Substitutions in a minibinder against a putative quinol monooxygenase

The target is a putative quinol monooxygenase from Solirubrobacterales.

Target sequence: MTPSAQVVVTAIVNVKPEARDEALAALTTGIEGTHGEEGCIAYALHEDTNQPARFVIVEKWATQAALEAHGQADHLKAMFAVVGPLLTEPPTIVFTQPLPVGDEDKSTI

Starting binder sequence: SEHERRLEELKRFIEERIEAYVANPDESPQAFLRRLYREIKARFPDLPAEAMYLLYKASLEIPRRLQAERRRRAAR

This is the structural model for those sequences.
């Protein structure tokens, strides 16, 4: 894509309900590291209002390379050392690009 | 160590299955990863953290590998 296209990612992270608080603490630490990464424009944690411990992360990265470096980061590995056993399934990762339709003010994040 | 041996075995197990999937993608990447996860749990119950991290990395890699395979086939 031209120019270097931003990458928008939605990640769904399903945690065992009984481990919600432990996972949230580890996710918080990993996210603090992620916010310091080069090319991290946004990395925003959300929780499903109808399903506790179902987390949704909306991410915006300056380049594909920045996202790839994120996957190799030590703080991400450390986070998975704690969170990995607490997951009920692998994270679902959806890669998107904006489709700016309708009202410009309401069609981008 | 036995942990290191098992981890290398897990990495090989995953890579072999990603290669096969990319060569003949017969389901969505998410469905493939969920099926792979079940296989990993059965065969590597001793490596749950490593499995999740490796599957996360696979989820980042698979779209690019699928695109590269499509390009290779189009060039033949």
């Amino acid at each position: 894509m031209t120019p270097s296209a931003q990458v928008v990612v939605t990640a769904i992270v399903n945690v065992k309900p009984e481990a919600r608080d432990e996972a949230l603490a580890a996710l918080t630490t990993g996210i603090e590291g992620t916010h310091g990464e080069e090319g991290c424009i946004a990395y925003a944690l959300h929780e499903d209002t109808n399903q506790p411990a179902r987390f949704v992360i909306v991410e915006k990265w300056a380049t594909q390379a920045a996202l790839e470096a994120h996957g190799q980061a030590d703080h991400l590995k450390a986070m998975f050392a704690v969170v990995g056993p607490l997951l009920t399934e692998p994270p679902t990762i959806v890669f998107t690009q904006p489709l700016p339709v309708g009202d410009e003010d309401k069609s981008t994040i | 160590s036995e942990h290191e041996r098992r981890l290398e075995e897990l990495k090989r197990f995953i890579e072999e299955r990603i290669e096969a999937y990319v060569a003949n993608p017969d389901e969505s990447p998410q469905a493939f990863l969920r099926r792979l996860y079940r296989e990993i749990k059965a065969r590597f119950p001793d490596l749950p953290a490593e499995a999740m991290y490796l599957l996360y990395k696979a989820s980042l890699e698979i779209p690019r590998r699928l695109q590269a395979e499509r390009r290779r086939r189009a060039a033949r």

All structures here are models, so every effect on binding is computed rather than measured.

The first variant, Leu33Met, is predicted to be harmful. Leu33, in the binder's second helix, only grazes the target's Pro90, and methionine makes no steady contact at all. Nearby contacts shift, and the binder's Ala49 and Pro63 lose the target's Pro85 and Phe95. The flexible methionine may support the binder's helices less well than branched leucine. The starting design remains the incumbent.

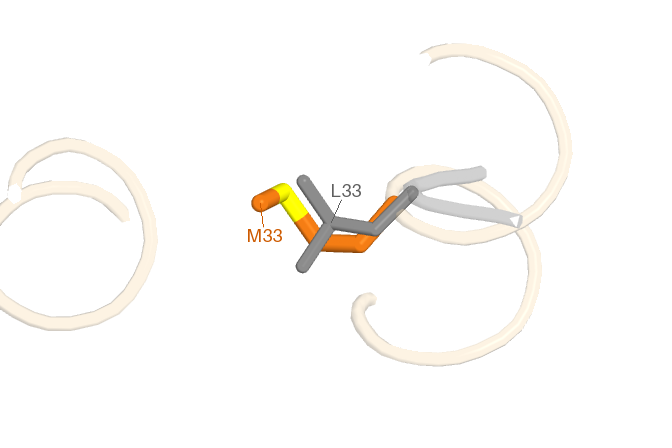
Leu33Met, with no target residue close enough to draw; close-ups show the old side chain in gray, the new one in orange and target residues in blue. Only one of the repeated predictions is pictured each time, with dashes for its possible hydrogen bonds; the description keeps to bonds found in a majority of the models.

Leu55Val, in the binder's third helix, is also predicted to be harmful. Leucine rests against the target's Pro90, whereas the shorter valine has no stable partner, and the binder's Met52 loses that proline too. Reach probably matters here, and valine is also less suited to a helix. Leu55 stays.

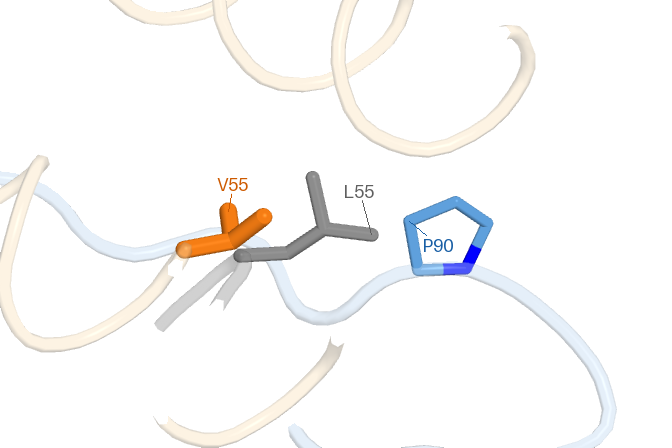
Leu55Val beside the target's Pro90.

The combination Tyr37Glu/Ala49Leu/Met52Arg is predicted to be very harmful, and its placement on the target is uncertain. In the incumbent, Tyr37 lies against the target's Glu89 and Pro90, Ala49 against Ala81 and Pro85, and Met52 across Phe80, Gly84, Leu87, Glu89 and Pro90. The variant brings charges to a largely nonpolar patch and enlarges a small contact residue. Either could be costly, but the effects cannot be separated, and all are dropped.

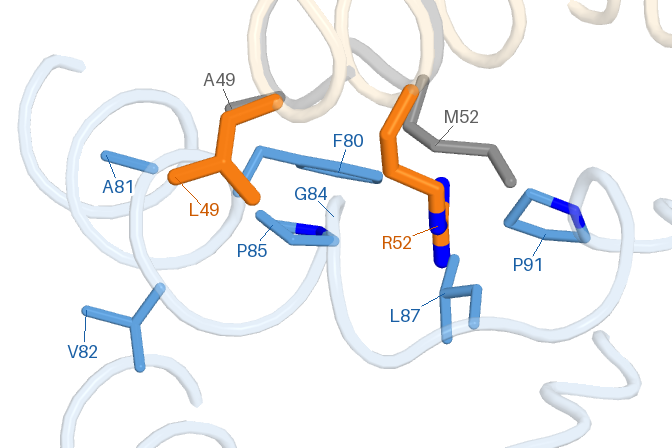
Met52Arg and Ala49Leu, with the variant laid onto the earlier design's pose, near the target's Phe80, Ala81, Gly84, Pro85 and Leu87.

On its own, Leu60Glu is predicted to be harmful. The binder's Leu60 sits against the target's Phe95, and with glutamate the model finds no reliable binding arrangement. A carboxylate is probably a poor replacement beside an aromatic ring, especially with the target's Glu68 nearby. The incumbent is unchanged.

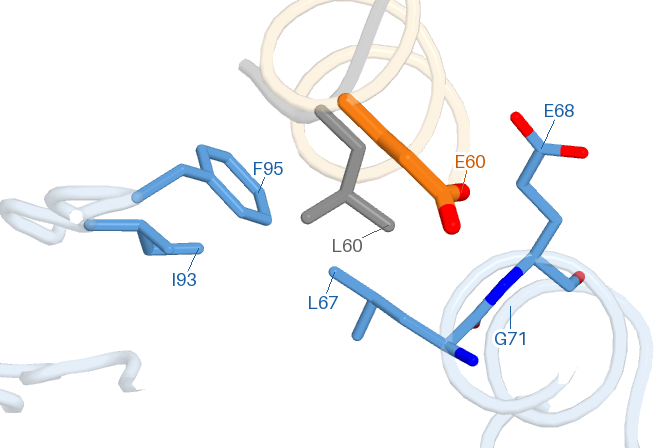
Leu60Glu among the target's Leu67, Glu68, Ile93 and Phe95.

Met52Gln/Lys57Val/Glu61Gln is predicted to be helpful and becomes the incumbent. The binder's Gln52 keeps methionine's contacts with the target's Phe80, Gly84 and Leu87, while giving up Glu89 and Pro90. Val57 trades lysine's hydrogen bond to the target's Gln72 for packing against Gly71, whose lack of a side chain allows a close approach. Gln61 brushes the target's Glu68, where Glu61 had no steady contact, and removing the negative charge may ease repulsion.

Elsewhere, the binder's Gln30 gains a hydrogen bond to the backbone of the target's Ile93, and Leu60 gains a backbone hydrogen bond with the target's Gln64. The salt bridge from the binder's Arg34 to the target's Glu89 is lost. The benefit belongs to the three substitutions as a set.

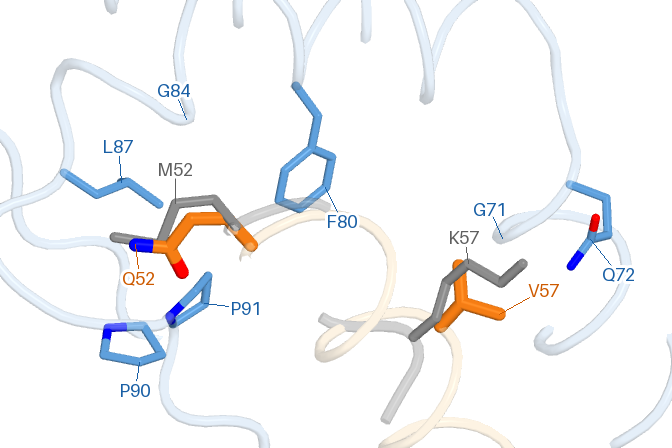
Met52Gln and Lys57Val with the target's Gly71, Gln72, Phe80, Gly84 and Leu87.

Against this incumbent, Tyr37His is predicted to be strongly harmful. Both rings touch the target's Pro90, so the contacts do not explain the loss. Proline packs well against aromatic faces, and the smaller, more polar histidine may offer a poorer one. Tyr37 is retained.

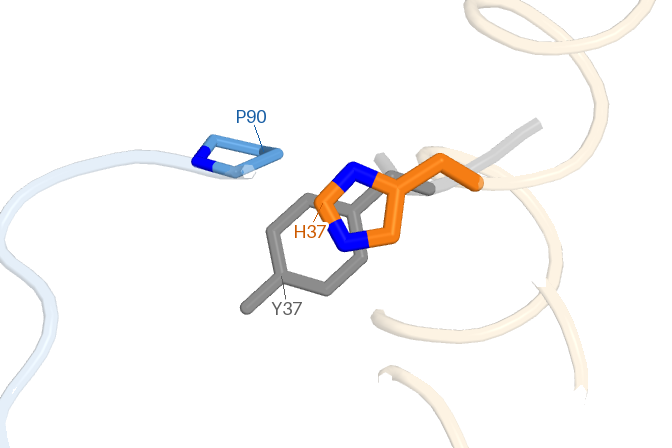
Tyr37His next to the target's Pro90.

Arg73Gln is predicted to be harmless, leaving the design about where it was. Neither side chain at this position, near the binder's C-terminus, engages the target steadily. The binder's Leu60 loses contact with the target's Phe95 at no evident cost. With nothing gained, the incumbent keeps Arg73.

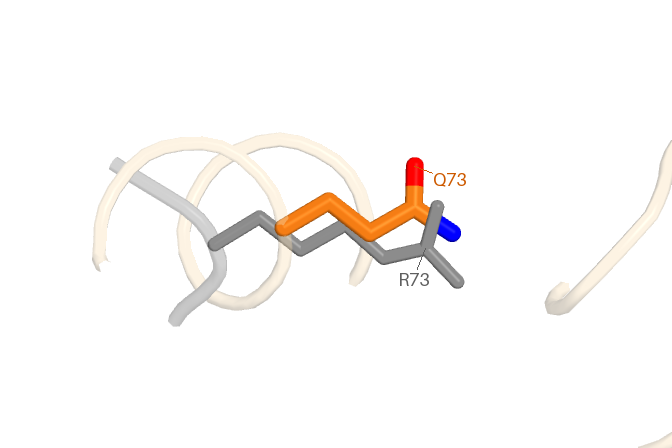
Arg73Gln, with no target residue near enough to be shown.

For Tyr53Asp/Tyr56Leu/Leu60Glu, the change is predicted to be severely harmful, and no dependable pose emerges. In the incumbent, Tyr53 hydrogen-bonds to the backbone of the target's Gly71 and leans on Lys77 and Phe80. Tyr56 meets the target's Leu76, Phe80 and Ile93, and Leu60 meets Leu67 and Phe95. Removing both rings and adding two acids probably strips much of the packing from this face of the third helix. Only Leu60Glu has been tried alone, so the share of each tyrosine is unknown. The variant is discarded.

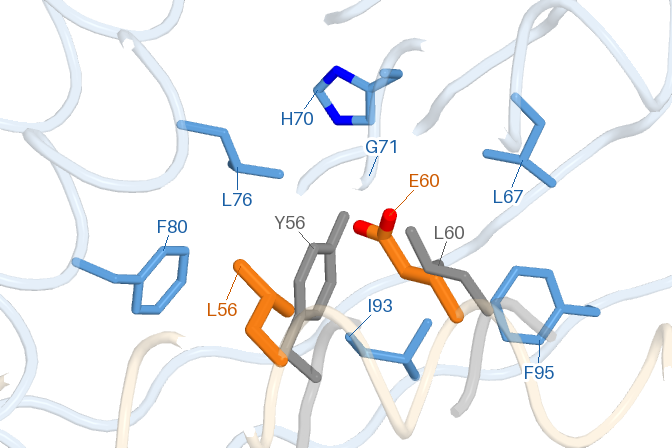
Leu60Glu and Tyr56Leu facing the target's Leu67, His70, Leu76, Phe80, Ile93 and Phe95.

Leu60Asn is likewise predicted to be very harmful. Asparagine preserves the backbone hydrogen bond with the target's Gln64 and still touches Leu67 and Phe95. The partners are the same, so the likely difference is chemical: an amide gives up favorable contact with water and gets little back from these hydrophobic side chains. That reading also fits the glutamate result, and leucine stays.

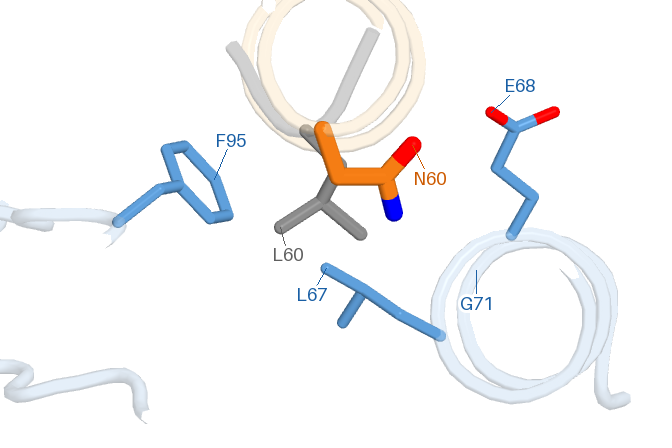
Leu60Asn near the target's Leu67, Glu68 and Phe95.

Arg34Asp/Tyr53Lys/Gln61Thr is predicted to be highly harmful. The binder's Arg34 lightly touches the target's Thr92, and aspartate loses this while placing a negative charge in the vicinity of the target's Glu89. Lys53 still reaches the target's Lys77 and Phe80, but lacks the hydrogen bond to the Gly71 backbone and sets like charges together. Thr61 makes fuller contact with the target's Glu68 than glutamine did. The charge changes are plausible causes, though neither is isolated, and nothing is carried forward.

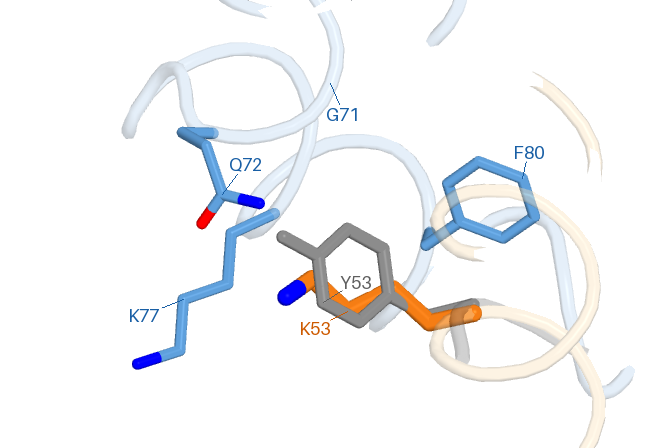
Tyr53Lys with the target's Gly71, Gln72, Lys77 and Phe80.

The single substitution Gln52Gly is predicted to be very harmful. The binder's glutamine spans the target's Phe80, Gly84 and Leu87, while glycine barely reaches Phe80. Deleting the side chain probably leaves a gap at the interface, and glycine may also loosen the helix. Gln52 remains.

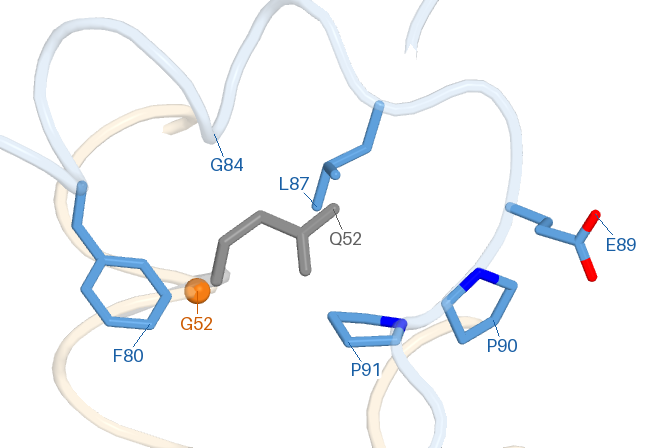
Gln52Gly opposite the target's Phe80, Gly84 and Leu87.

Tyr53His is predicted to be helpful, and this variant takes over as the incumbent. Histidine keeps tyrosine's hydrogen bond to the backbone of the target's Gly71, along with the packing on Lys77 and Phe80. The binder's Ala49 regains the target's Ala81, while Gln30 loses its bond to the target's Ile93 backbone. These small shifts do not clearly explain the gain. A more compact ring that can still donate a hydrogen bond may let the helix seat more comfortably.

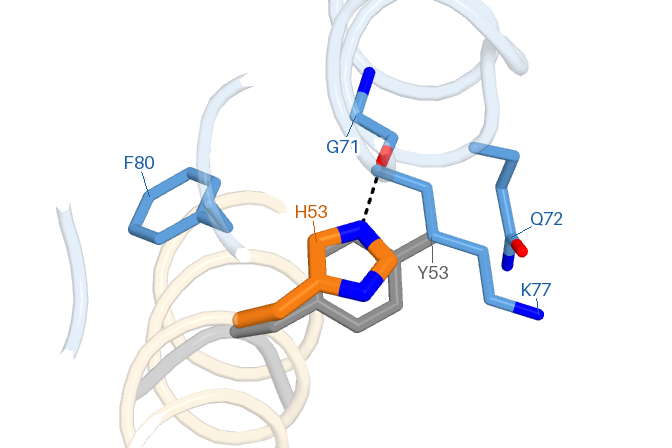
Tyr53His alongside the target's Gly71, Gln72, Lys77 and Phe80.

Leu60Phe is predicted to be strongly harmful. In this incumbent, leucine packs against the target's Leu67 and makes the backbone hydrogen bond with Gln64. Phenylalanine keeps Leu67 and reaches the target's Phe95, but the hydrogen bond disappears and the binder's Pro63 loses its own contact with Phe95. The larger ring may crowd the site. Taken with glutamate and asparagine, this suggests that position 60 needs the right size as well as a nonpolar surface, and Leu60 is kept.

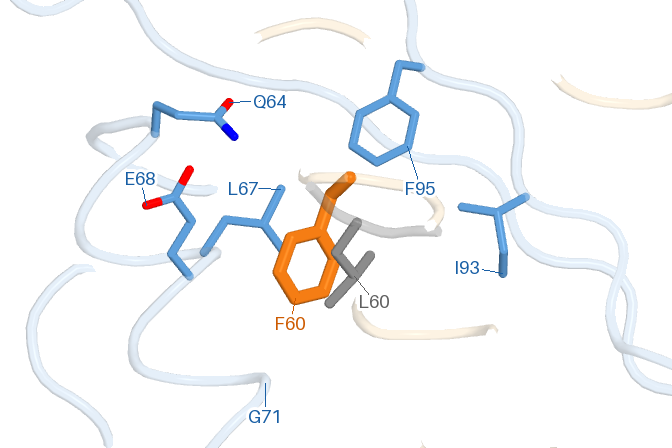
Leu60Phe amid the target's Gln64, Leu67, Ile93 and Phe95.

Together, Gln30Phe/Gln52His/Tyr56Leu are predicted to be very harmful. The binder's Phe30 still touches the target's Thr92, and His52 keeps Phe80, Gly84 and Leu87. Leu56 retains the target's Leu76, Phe80 and Ile93, but cannot make tyrosine's hydrogen bond to His70. That bond is the clearest loss, and both variants containing Tyr56Leu fare badly, although each carries other substitutions that could be responsible. The incumbent stands.

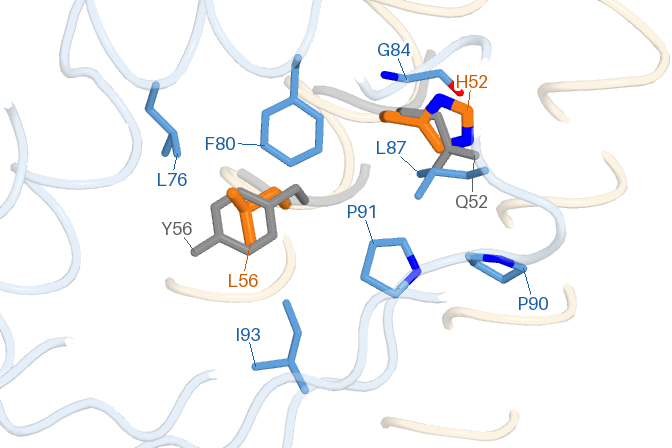
Gln52His and Tyr56Leu against the target's Leu76, Phe80, Gly84, Leu87 and Ile93.

Ser59Arg is predicted to be helpful and gives a new incumbent. The binder's serine only skims Ile93 and Phe95, which lie in a strand of the target. Arginine packs against both and hydrogen-bonds to the Ile93 backbone. Its length probably suits this site, since the hydrocarbon portion can cover nonpolar side chains while the guanidinium group reaches a backbone carbonyl.

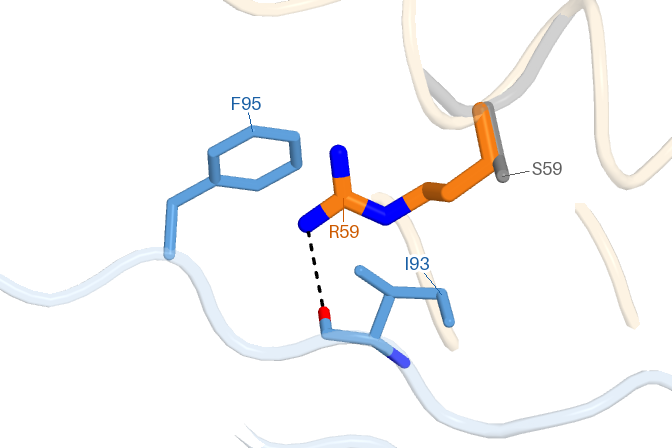
Ser59Arg with the target's Ile93 and Phe95.

Repeated in this background, Tyr37His is again predicted to be strongly harmful. The contact with the target's Pro90 persists, but the binder's Ala49, Gln52 and Tyr56 lose the target's Pro85, Gly84 and Gly71 respectively, while Leu60 picks up Phe95. Tyrosine may help position the binder as a whole, although the earlier loss came without these shifts, so ring size and polarity remain the simpler inference. The incumbent keeps Tyr37.

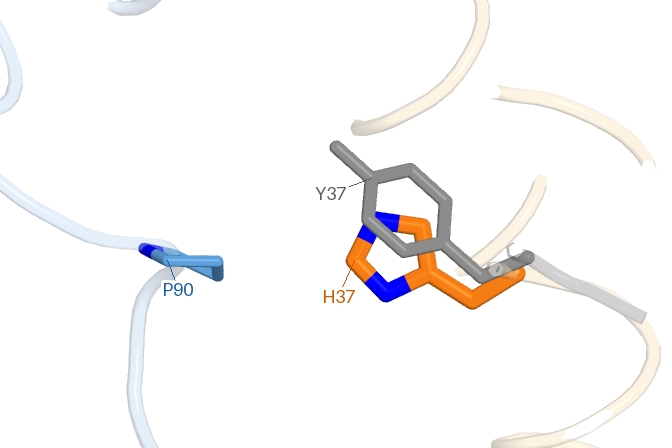
Tyr37His by the target's Pro90, with the old binder laid onto the new pose.

The best design overall carries Met52Gln/Tyr53His/Lys57Val/Ser59Arg/Glu61Gln. It is predicted to be a large improvement on the start, and its interface is modeled with confidence.

Final binder sequence: SEHERRLEELKRFIEERIEAYVANPDESPQAFLRRLYREIKARFPDLPAEAQHLLYVARLQIPRRLQAERRRRAAR

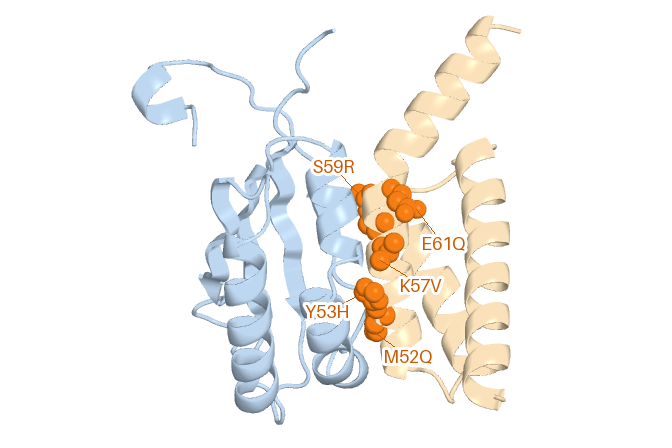
The whole final complex, with the target in pale blue, the binder in pale orange and side chains that differ from the start as orange spheres.

For this target, the predictions favor a binder helix that covers the nonpolar surface running from Leu87 and Phe80 to Ile93, Phe95 and Leu67, while hydrogen-bonding to nearby backbone. The best-supported binder choices are leucine at 60 against the target's Leu67, tyrosine at 37 on Pro90, histidine at 53 by Gly71 and Phe80, and arginine at 59 along Ile93 and Phe95. Binder position 52 needs a side chain that reaches across the target's Phe80, Gly84 and Leu87, as glutamine does. Leucines at 33 and 55 are worth keeping despite their modest contact.

The evidence is less direct for the binder's Tyr56, which bonds to the target's His70, and for Ala49, Val57 and Gln61, all changed only in combinations. In the final model, the binder's Arg34 and Arg64 pair with the target's Glu89 and Glu68, and Gln30 again bonds to the Ile93 backbone. The predictions argue against polar or bulky residues at binder position 60, histidine at 37, glycine at 52 and, more tentatively, charges that face like charges on the target.